# A minibinder against a DUF3284 domain-containing protein

The binder covered a helix of the target, the loop leading into it and a neighbouring set of strands, a surface where hydrophobic side chains lay among lysines and arginines. The target was a DUF3284 domain-containing protein from Erysipelotrichaceae, and the binder had 76 residues. None of these binders was made or assayed, so all structures and binding effects are predictions.

Target sequence: MIINRKLNVSDEELFDYIVKLFRQEIKKQGFGDVRIQDFYKGLVLKKSIQNQEENRSYSFTIAEYDRPKRIKIIYTTSKGTRFVDYRIRHKKDFVCDVEYEEDIVAKNLRMRLKAMNNDAKTRKNMAKSIKAIEQDIISKRQQDHPMETNLFSE

Starting binder: MSKKELTAELKAAARALGLNDEEFKDVMVGLRAAVAKDGEISTPESYRKTFQKIAIEYASLDPKDADILEEFSRFQ

Structure prediction before any mutation:
Amino acid sequence: MIINRKLNVSDEELFDYIVKLFRQEIKKQGFGDVRIQDFYKGLVLKKSIQNQEENRSYSFTIAEYDRPKRIKIIYTTSKGTRFVDYRIRHKKDFVCDVEYEEDIVAKNLRMRLKAMNNDAKTRKNMAKSIKAIEQDIISKRQQDHPMETNLFSE
Amino acid sequence: MSKKELTAELKAAARALGLNDEEFKDVMVGLRAAVAKDGEISTPESYRKTFQKIAIEYASLDPKDADILEEFSRFQ
């Protein structure tokens, strides 16, 4: 699915926020703490989970990385592959356009049809997340520039 | 035959294969996708044949395979 939005944040603000979110998720999922300077096109992180209940391998790949214009992530499992692709275009100061694309390439019919049936919910949730990202960026910008600097100027 | 009568017939066919209502919805998504790709799927008979093919393949697979969304939700 694809979502297009105009956001009242700069392309750089949005891109850096998205990279921060991916770093947090990489750490949460047990791939380790990947520093910002270690984010580059072609980075591949792998892990395996082997126990009595589970034998699975996972990979995380940075397929595209062109700050502030593009970040593409490929998450691969034994059951399928998920693609996440952010394309960001500068419009003007503190305004950008974002195209978010997500797709799941599943290995069998149950997986494919379940993913397709969930697409409308995924779209709705992701649209809300993009809006929440915008709002969080704007809120943090206001914290870095306290309101007393704007009392009688705006 | 009305669309309501066809849908009820397809649901009964799904139940005969041991599919629940959520699984029926997944198969219906597959039917709609097939109809969107192939304009020749336009009659009740063609709908039944296409549905049955999808439903049989779906029912033959491990129900736990539908957990793919939970596995990927960890990366949002």
């Amino acid at each position: 699915m694809i979502i297009n939005r105009k956001l009242n944040v700069s392309d750089e603000e949005l891109f850096d926020y998205i990279v921060k979110l991916f770093r947090q998720e990489i750490k949460k999922q047990g791939f380790g703490d990947v520093r910002i300077q270690d984010f580059y096109k072609g980075l591949v992180l792998k892990k395996s989970i082997q126990n009595q209940e589970e034998n699975r391998s996972y990979s995380f790949t940075i397929a595209e990385y062109d700050r502030p214009k593009r970040i593409k992530i490929i998450y691969t499992t034994s059951k399928g592959t998920r693609f996440v692709d952010y394309r960001i275009r500068h419009k003007k100061d503190f305004v950008c356009d974002v195209e978010y694309e997500e797709d799941i390439v599943a290995k069998n019919l149950r997986m494919r049809l379940k993913a397709m049936n969930n697409d409308a919910k995924t779209r709705k949730n992701m649209a809300k997340s993009i809006k929440a990202i915008e709002q969080d960026i704007i809120s943090k910008r206001q914290q870095d520039h306290p309101m007393e600097t704007n009392l009688f100027s705006e | 035959m009305s669309k309501k009568e066809l849908t009820a017939e397809l649901k009964a066919a799904a139940r005969a294969l041991g599919l629940n209502d959520e699984e029926f919805k997944d198969v219906m998504v597959g039917l709609r996708a097939a109809v969107a790709k192939d304009g020749e799927i336009s009659t009740p008979e063609s709908y039944r044949k296409t549905f049955q093919k999808i439903a049989i393949e779906y029912a033959s697979l491990d129900p736990k395979d539908a957990d793919i969304l939970e596995e990927f939700s960890r990366f949002q």

The binder's second and third helices and the following loop surrounded target residues Asn108 to Asn117, while its fourth helix and tail reached the strands. Each mutant was built from, and compared with, the best design so far, called the working design.

## K25I and F75Y

The predicted effect of K25I and F75Y on affinity was strongly detrimental. Binder Lys25 had only grazed target Asn117, while tail residue Phe75 had rested against target Glu25, Gln29, Phe60 and Tyr75. The mutant could not be placed reliably, leaving the cause unclear.

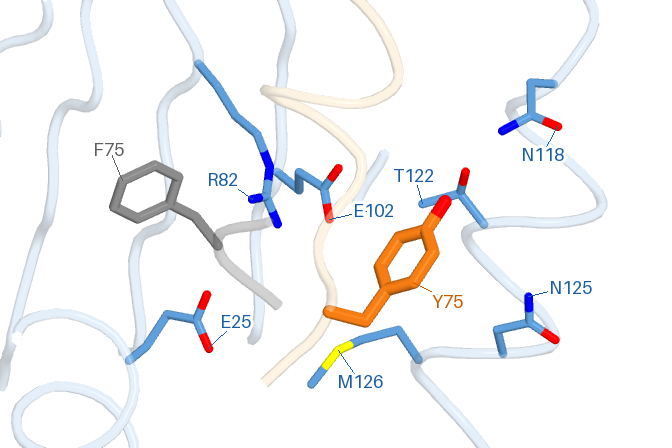
F75Y overlaid on the earlier pose near target Glu25 and Arg82, with the old side chain gray, the new one orange and target residues blue. In every panel, a dashed line is a polar contact in that particular model; the text follows the consensus of the predictions, so the two can differ.

## A33E and L69R

With A33E and L69R, the modelled binder appeared to hold the target more tightly. In the second helix, Glu33 formed a salt bridge with target Arg112 and lay against Met116, which alanine had hardly reached. In the fourth, Arg69 traded leucine's contacts with target Lys114 and Ala115 for Ile104 and Thr122. Longer reach and charge pairing may have helped, and both changes were kept.

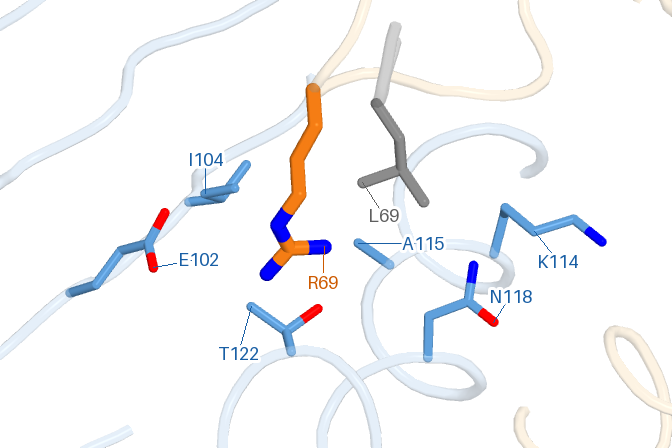
L69R among target Ile104, Lys114, Ala115 and Thr122.

## A66G and F75P

A66G and F75P were predicted to increase affinity. Binder position 66 stayed marginal to the interface, and Pro75 gave up phenylalanine's packing on target Lys47 and Tyr58. However, the backbones of binder Asp62, Pro63 and Asp65 gained hydrogen bonds to target Arg110, perhaps because glycine let that loop bend differently. Both changes were carried forward.

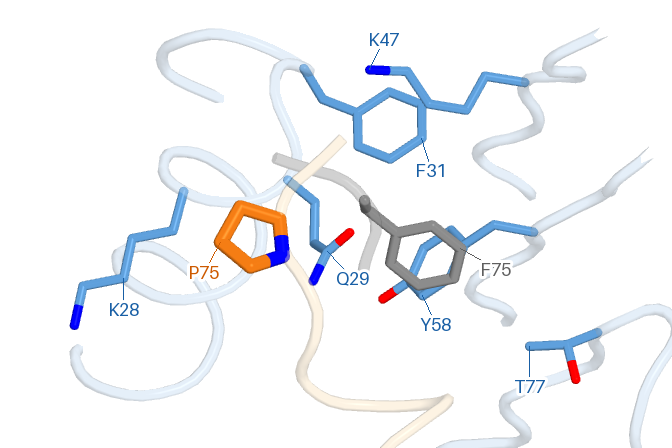
F75P near target Lys28, Gln29, Lys47 and Tyr58.

## P63W and R69V

With P63W and R69V applied, predicted binding was greatly reduced. Binder Pro63 had belonged to the loop holding target Arg110, and Arg69 had by now formed salt bridges with target Glu102 and Asp119, which valine cannot make. No dependable pose emerged to show which change mattered.

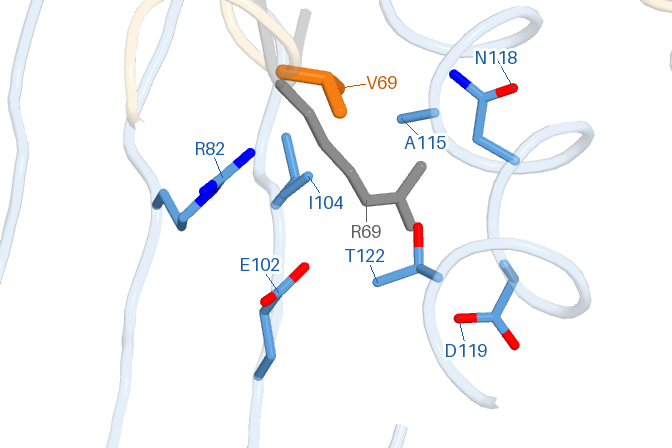
R69V near target Glu102, Ile104 and Asp119.

## L61F and D67S

Set against the working design, the L61F and D67S mutant was far inferior in computed binding. Binder Phe61 touched target Asn108, Leu109 and Arg110, as leucine had. Ser67 lost aspartate's hydrogen bond to target Asn118 and its packing on Lys114 and Ala115. The binder shifted and three loop backbone bonds to target Arg110 disappeared, suggesting that the loop was sensitive to either the added bulk or the lost anchor.

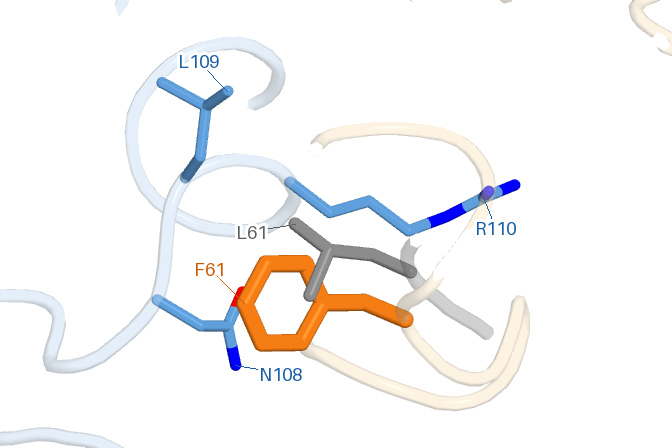
L61F beside target Asn108, Leu109 and Arg110.

## R69Q and E71A

The R69Q and E71A mutant was classed as affinity-lowering in the predictions. Binder Ala71 retained glutamate's contacts with target Lys79 and Met111, but the neutral Gln69 made no lasting contact. Losing arginine's salt bridges and packing was the likelier cause.

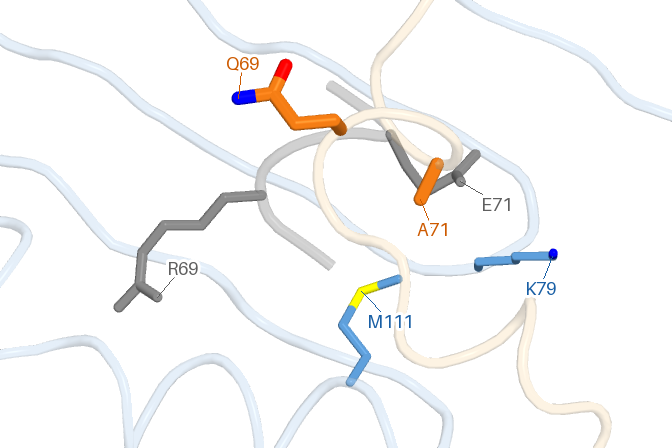
R69Q and E71A with target Lys79 and Met111, the old binder overlaid on the new pose.

## I68Y and R74A

The expected effect of I68Y and R74A on affinity was severely detrimental. In the fourth helix, Tyr68 kept isoleucine's contacts with target Ile104 and Met111 and reached Ala115, but lost Lys79, Gly80 and Ala106. Binder Ala74 lost a backbone hydrogen bond to target Gln29. The pose moved, possibly because the ring was too large for isoleucine's niche.

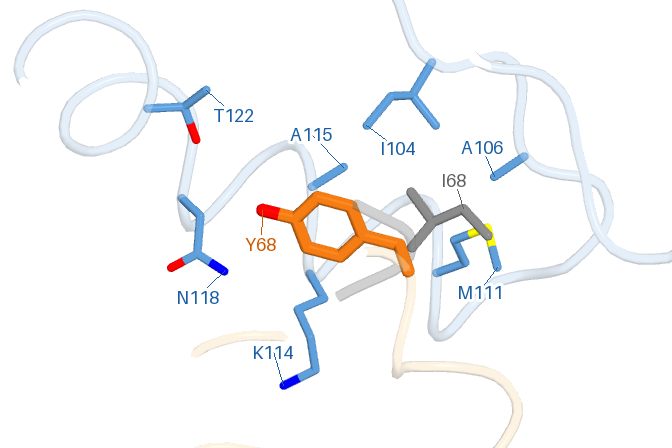
I68Y among target Ile104, Ala106, Met111 and Ala115.

## G66S and R69L

With G66S and R69L, the binder appeared to bind much less tightly in the model. Binder Ser66 gained contact with target Arg110, but Leu69 made none of arginine's interactions. The binder was displaced and lost three loop backbone bonds to target Arg110. Reduced loop flexibility and the missing charge were both plausible causes.

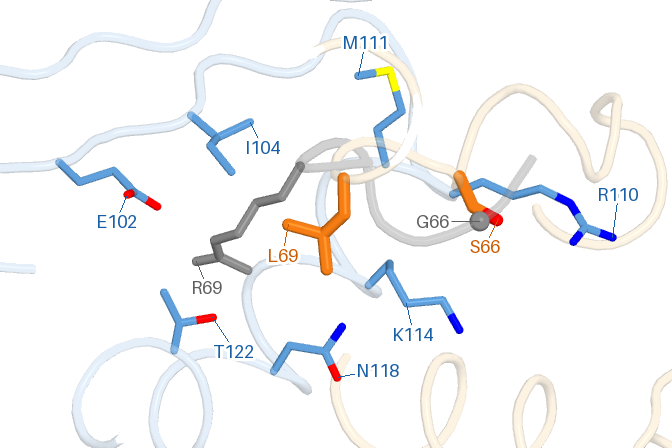
R69L and G66S near target Glu102, Ile104, Arg110 and Lys114.

## Y58L and D65I

Y58L and D65I were expected to decrease affinity sharply. Binder Tyr58, in the third helix, had hydrogen-bonded to target Arg110, while loop residue Asp65 had paired with target Lys79 and bonded to Asn108. Hydrophobic side chains cannot supply those bonds, which may explain why no reliable pose was found.

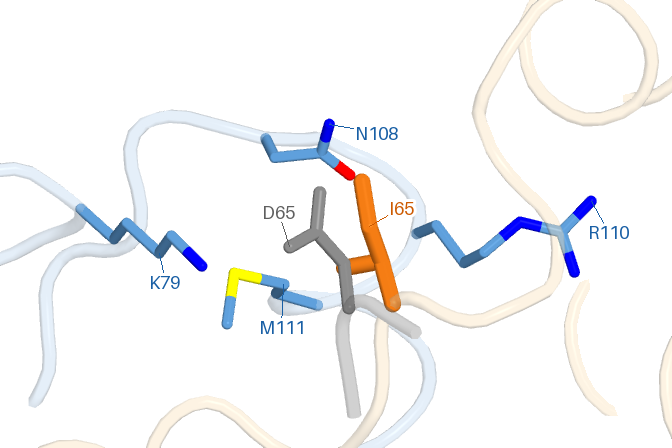
D65I near target Lys79, Asn108, Arg110 and Met111.

## E33A and G66D

With E33A and G66D applied, modelled binding was much reduced. Binder Ala33 lost the salt bridge to target Arg112. Asp66 gained one to target Arg110, but binder residues 62 and 63 lost their backbone bonds to that arginine. The new charge pair apparently could not offset these losses.

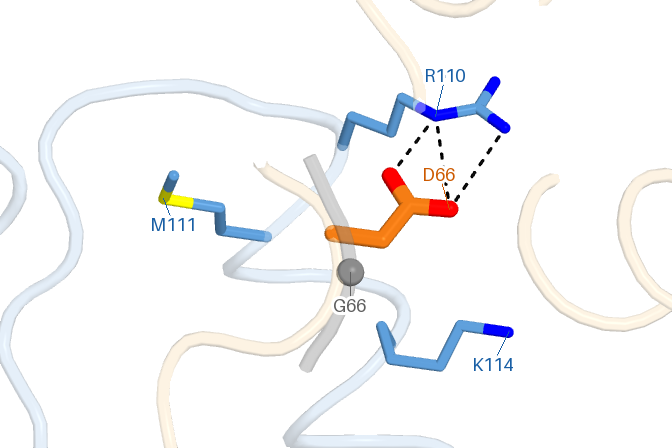
G66D beside target Arg110, Met111 and Lys114.

## E33A and R69L

Compared with the working design, the E33A and R69L mutant had far inferior predicted binding. Restoring these two starting residues removed the salt bridges to target Arg112, Glu102 and Asp119, and the pose shifted. This supported the value of binder Glu33 and Arg69 together, without separating their contributions.

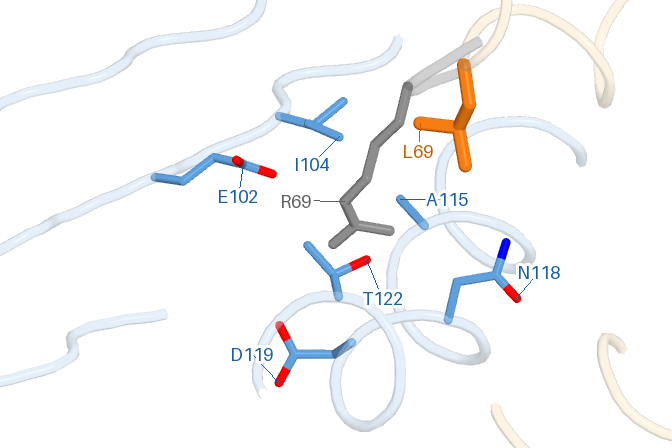
R69L near target Glu102, Ile104 and Asp119.

## E23D and Q76M

The E23D and Q76M mutant was predicted to be affinity-enhancing. Binder Asp23, in the second helix, preserved the salt bridge to target Arg110. Terminal Met76 extended glutamine's contacts with target Lys47 and Ile49 to Ser48, Arg56, Ser57 and Tyr58, and binder Glu71 and Arg74 paired with target Arg56 and Glu54, respectively. The flexible hydrophobic side chain probably helped seat the tail on the strands. Both changes joined the working design.

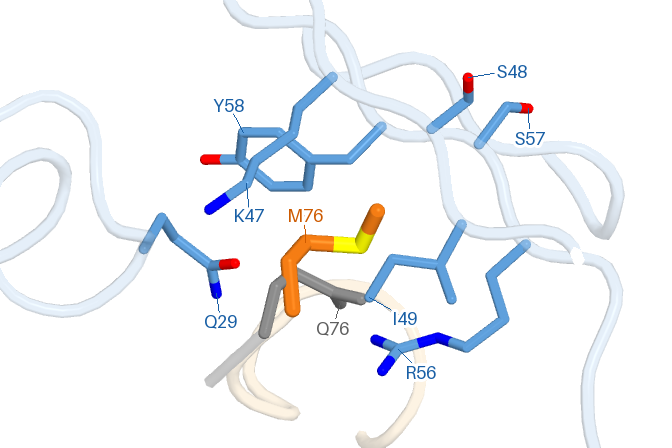
Q76M among target Lys47, Ile49, Arg56 and Tyr58.

## E33V and I68H

The computed effect of E33V and I68H on affinity was strongly detrimental. Binder Val33 could not pair with target Arg112, and His68 left the patch around target Ile104, Ala106 and Met111 as the binder moved. A polar ring probably suited that hydrophobic patch poorly, though the lost salt bridge may also have contributed.

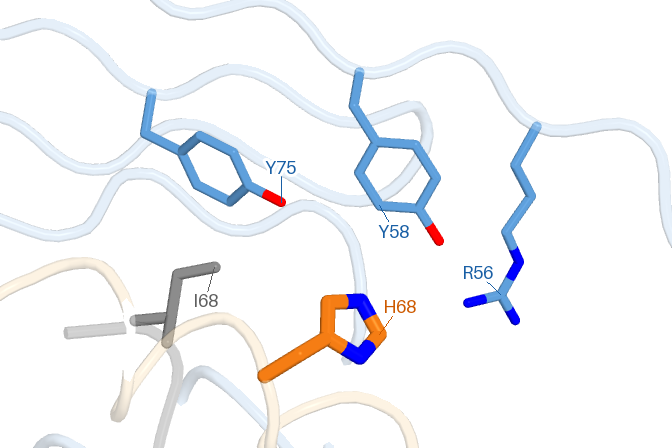
I68H near target Arg56, Tyr58 and Tyr75, the old binder overlaid on the new pose.

## D26Q and I68E

With D26Q and I68E, the binder was predicted to bind far less tightly. Binder Asp26, in the second helix, had paired with target Lys114 and bonded to Asn117. The changes neutralized it and put a charge at the hydrophobic position 68. Either could have been costly, but the pose was too uncertain to tell.

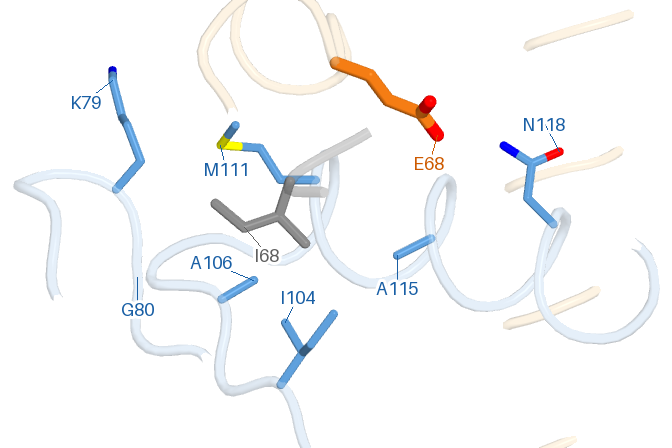
I68E overlaid on the earlier pose among target Lys79, Ile104, Ala106 and Met111.

## E57K and L61Q

With E57K and L61Q, predicted affinity stayed about level. Binder Lys57 lay against target Leu109 as glutamate had, suggesting that charge mattered little there. Gln61 kept leucine's contacts and added hydrogen bonds to the backbone of target Leu109 and Arg110, while the salt bridges to target Arg56 and Glu54 lapsed. Neither change was kept.

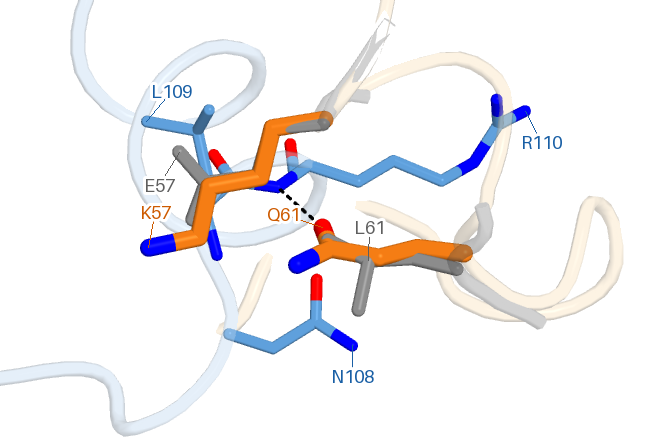
L61Q and E57K beside target Asn108, Leu109 and Arg110.

## R69Y and P75F

With R69Y and P75F applied, binding was expected to be greatly reduced. Binder Tyr69 hydrogen-bonded to target Thr122 but lost arginine's packing and its salt bridge to Asp119. Phe75 gave up proline's backbone bond to target Arg56 and settled against Leu21, Phe22 and Glu25. The binder shifted, and the new aromatic contacts seemingly did not compensate.

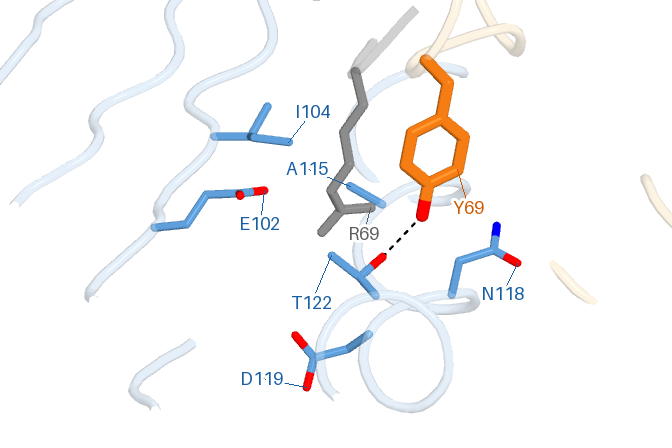
R69Y near target Ile104, Asp119 and Thr122.

## K25S and F72D

Against the working design, the K25S and F72D mutant was far inferior in modelled binding. Binder Ser25 gained a hydrogen bond to target Asn117. In the fourth helix, however, Asp72 lost phenylalanine's broad packing on target Tyr75, Thr77, Gly80, Thr81, Arg82 and Ile104, and the pose moved. A small charged group probably could not fill the ring's place.

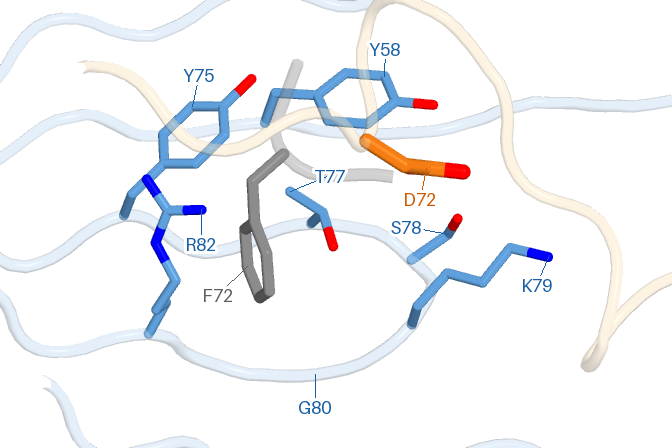
F72D near target Tyr75, Thr77, Gly80 and Arg82.

## K64R and S73E

The K64R and S73E mutant was classed as affinity-preserving in the predictions. Binder position 64 made no persistent contact with either side chain, and position 73 only brushed target Gln29, which likely explained the tolerance. The working design stayed unchanged.

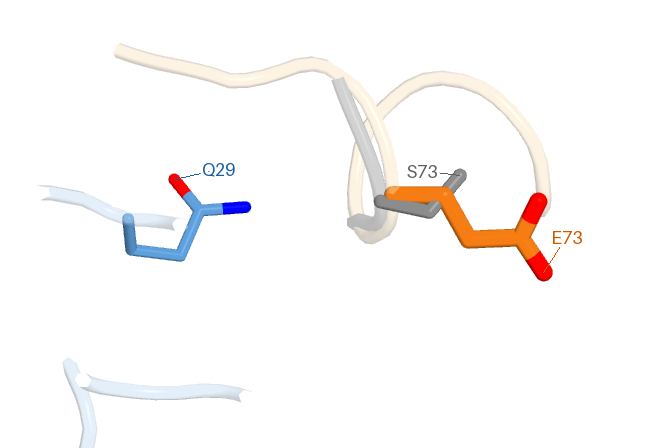
S73E near target Gln29.

## The final design

The best design carried E23D, A33E, A66G, L69R, F75P and Q76M. It had a confidently modelled interface and was predicted to bind far better than the starting binder.

Final binder: MSKKELTAELKAAARALGLNDEDFKDVMVGLREAVAKDGEISTPESYRKTFQKIAIEYASLDPKDGDIREEFSRPM

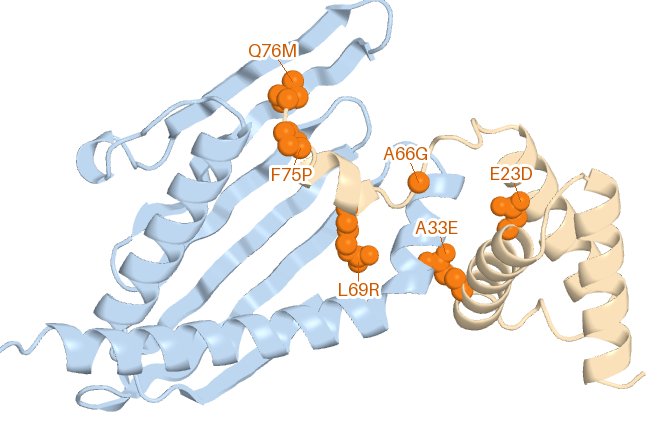
The final complex, with the target pale blue, the binder pale orange and side chains that differ from the start as orange spheres.

## What this target wants from a binder

Because changes came in pairs, preferences at single positions remained inferences. The predictions favored acidic binder residues at 23, 26, 33 and 65, facing target Arg110, Lys114, Arg112 and Lys79, respectively. They also favored a loop that offered its backbone to target Arg110, with Pro63, Gly66 and Asp67 in place and Tyr58 nearby.

In the binder's fourth helix, the predictions favored a branched hydrophobic Ile68 and an aromatic Phe72 around target Ile104, with a long, positive Arg69 reaching target Asp119. Binder Pro75 and Met76 suited the tail's position on the strands. Binder positions 57, 64 and 73 appeared tolerant, and 61 accepted glutamine.

The predictions argued against rings or charge at binder position 68, a small acid at 72, and neutral replacements for the binder's Arg69 or salt-bridging acids at 26, 33 and 65. An extra local contact did not rescue any mutant that shifted the overall pose.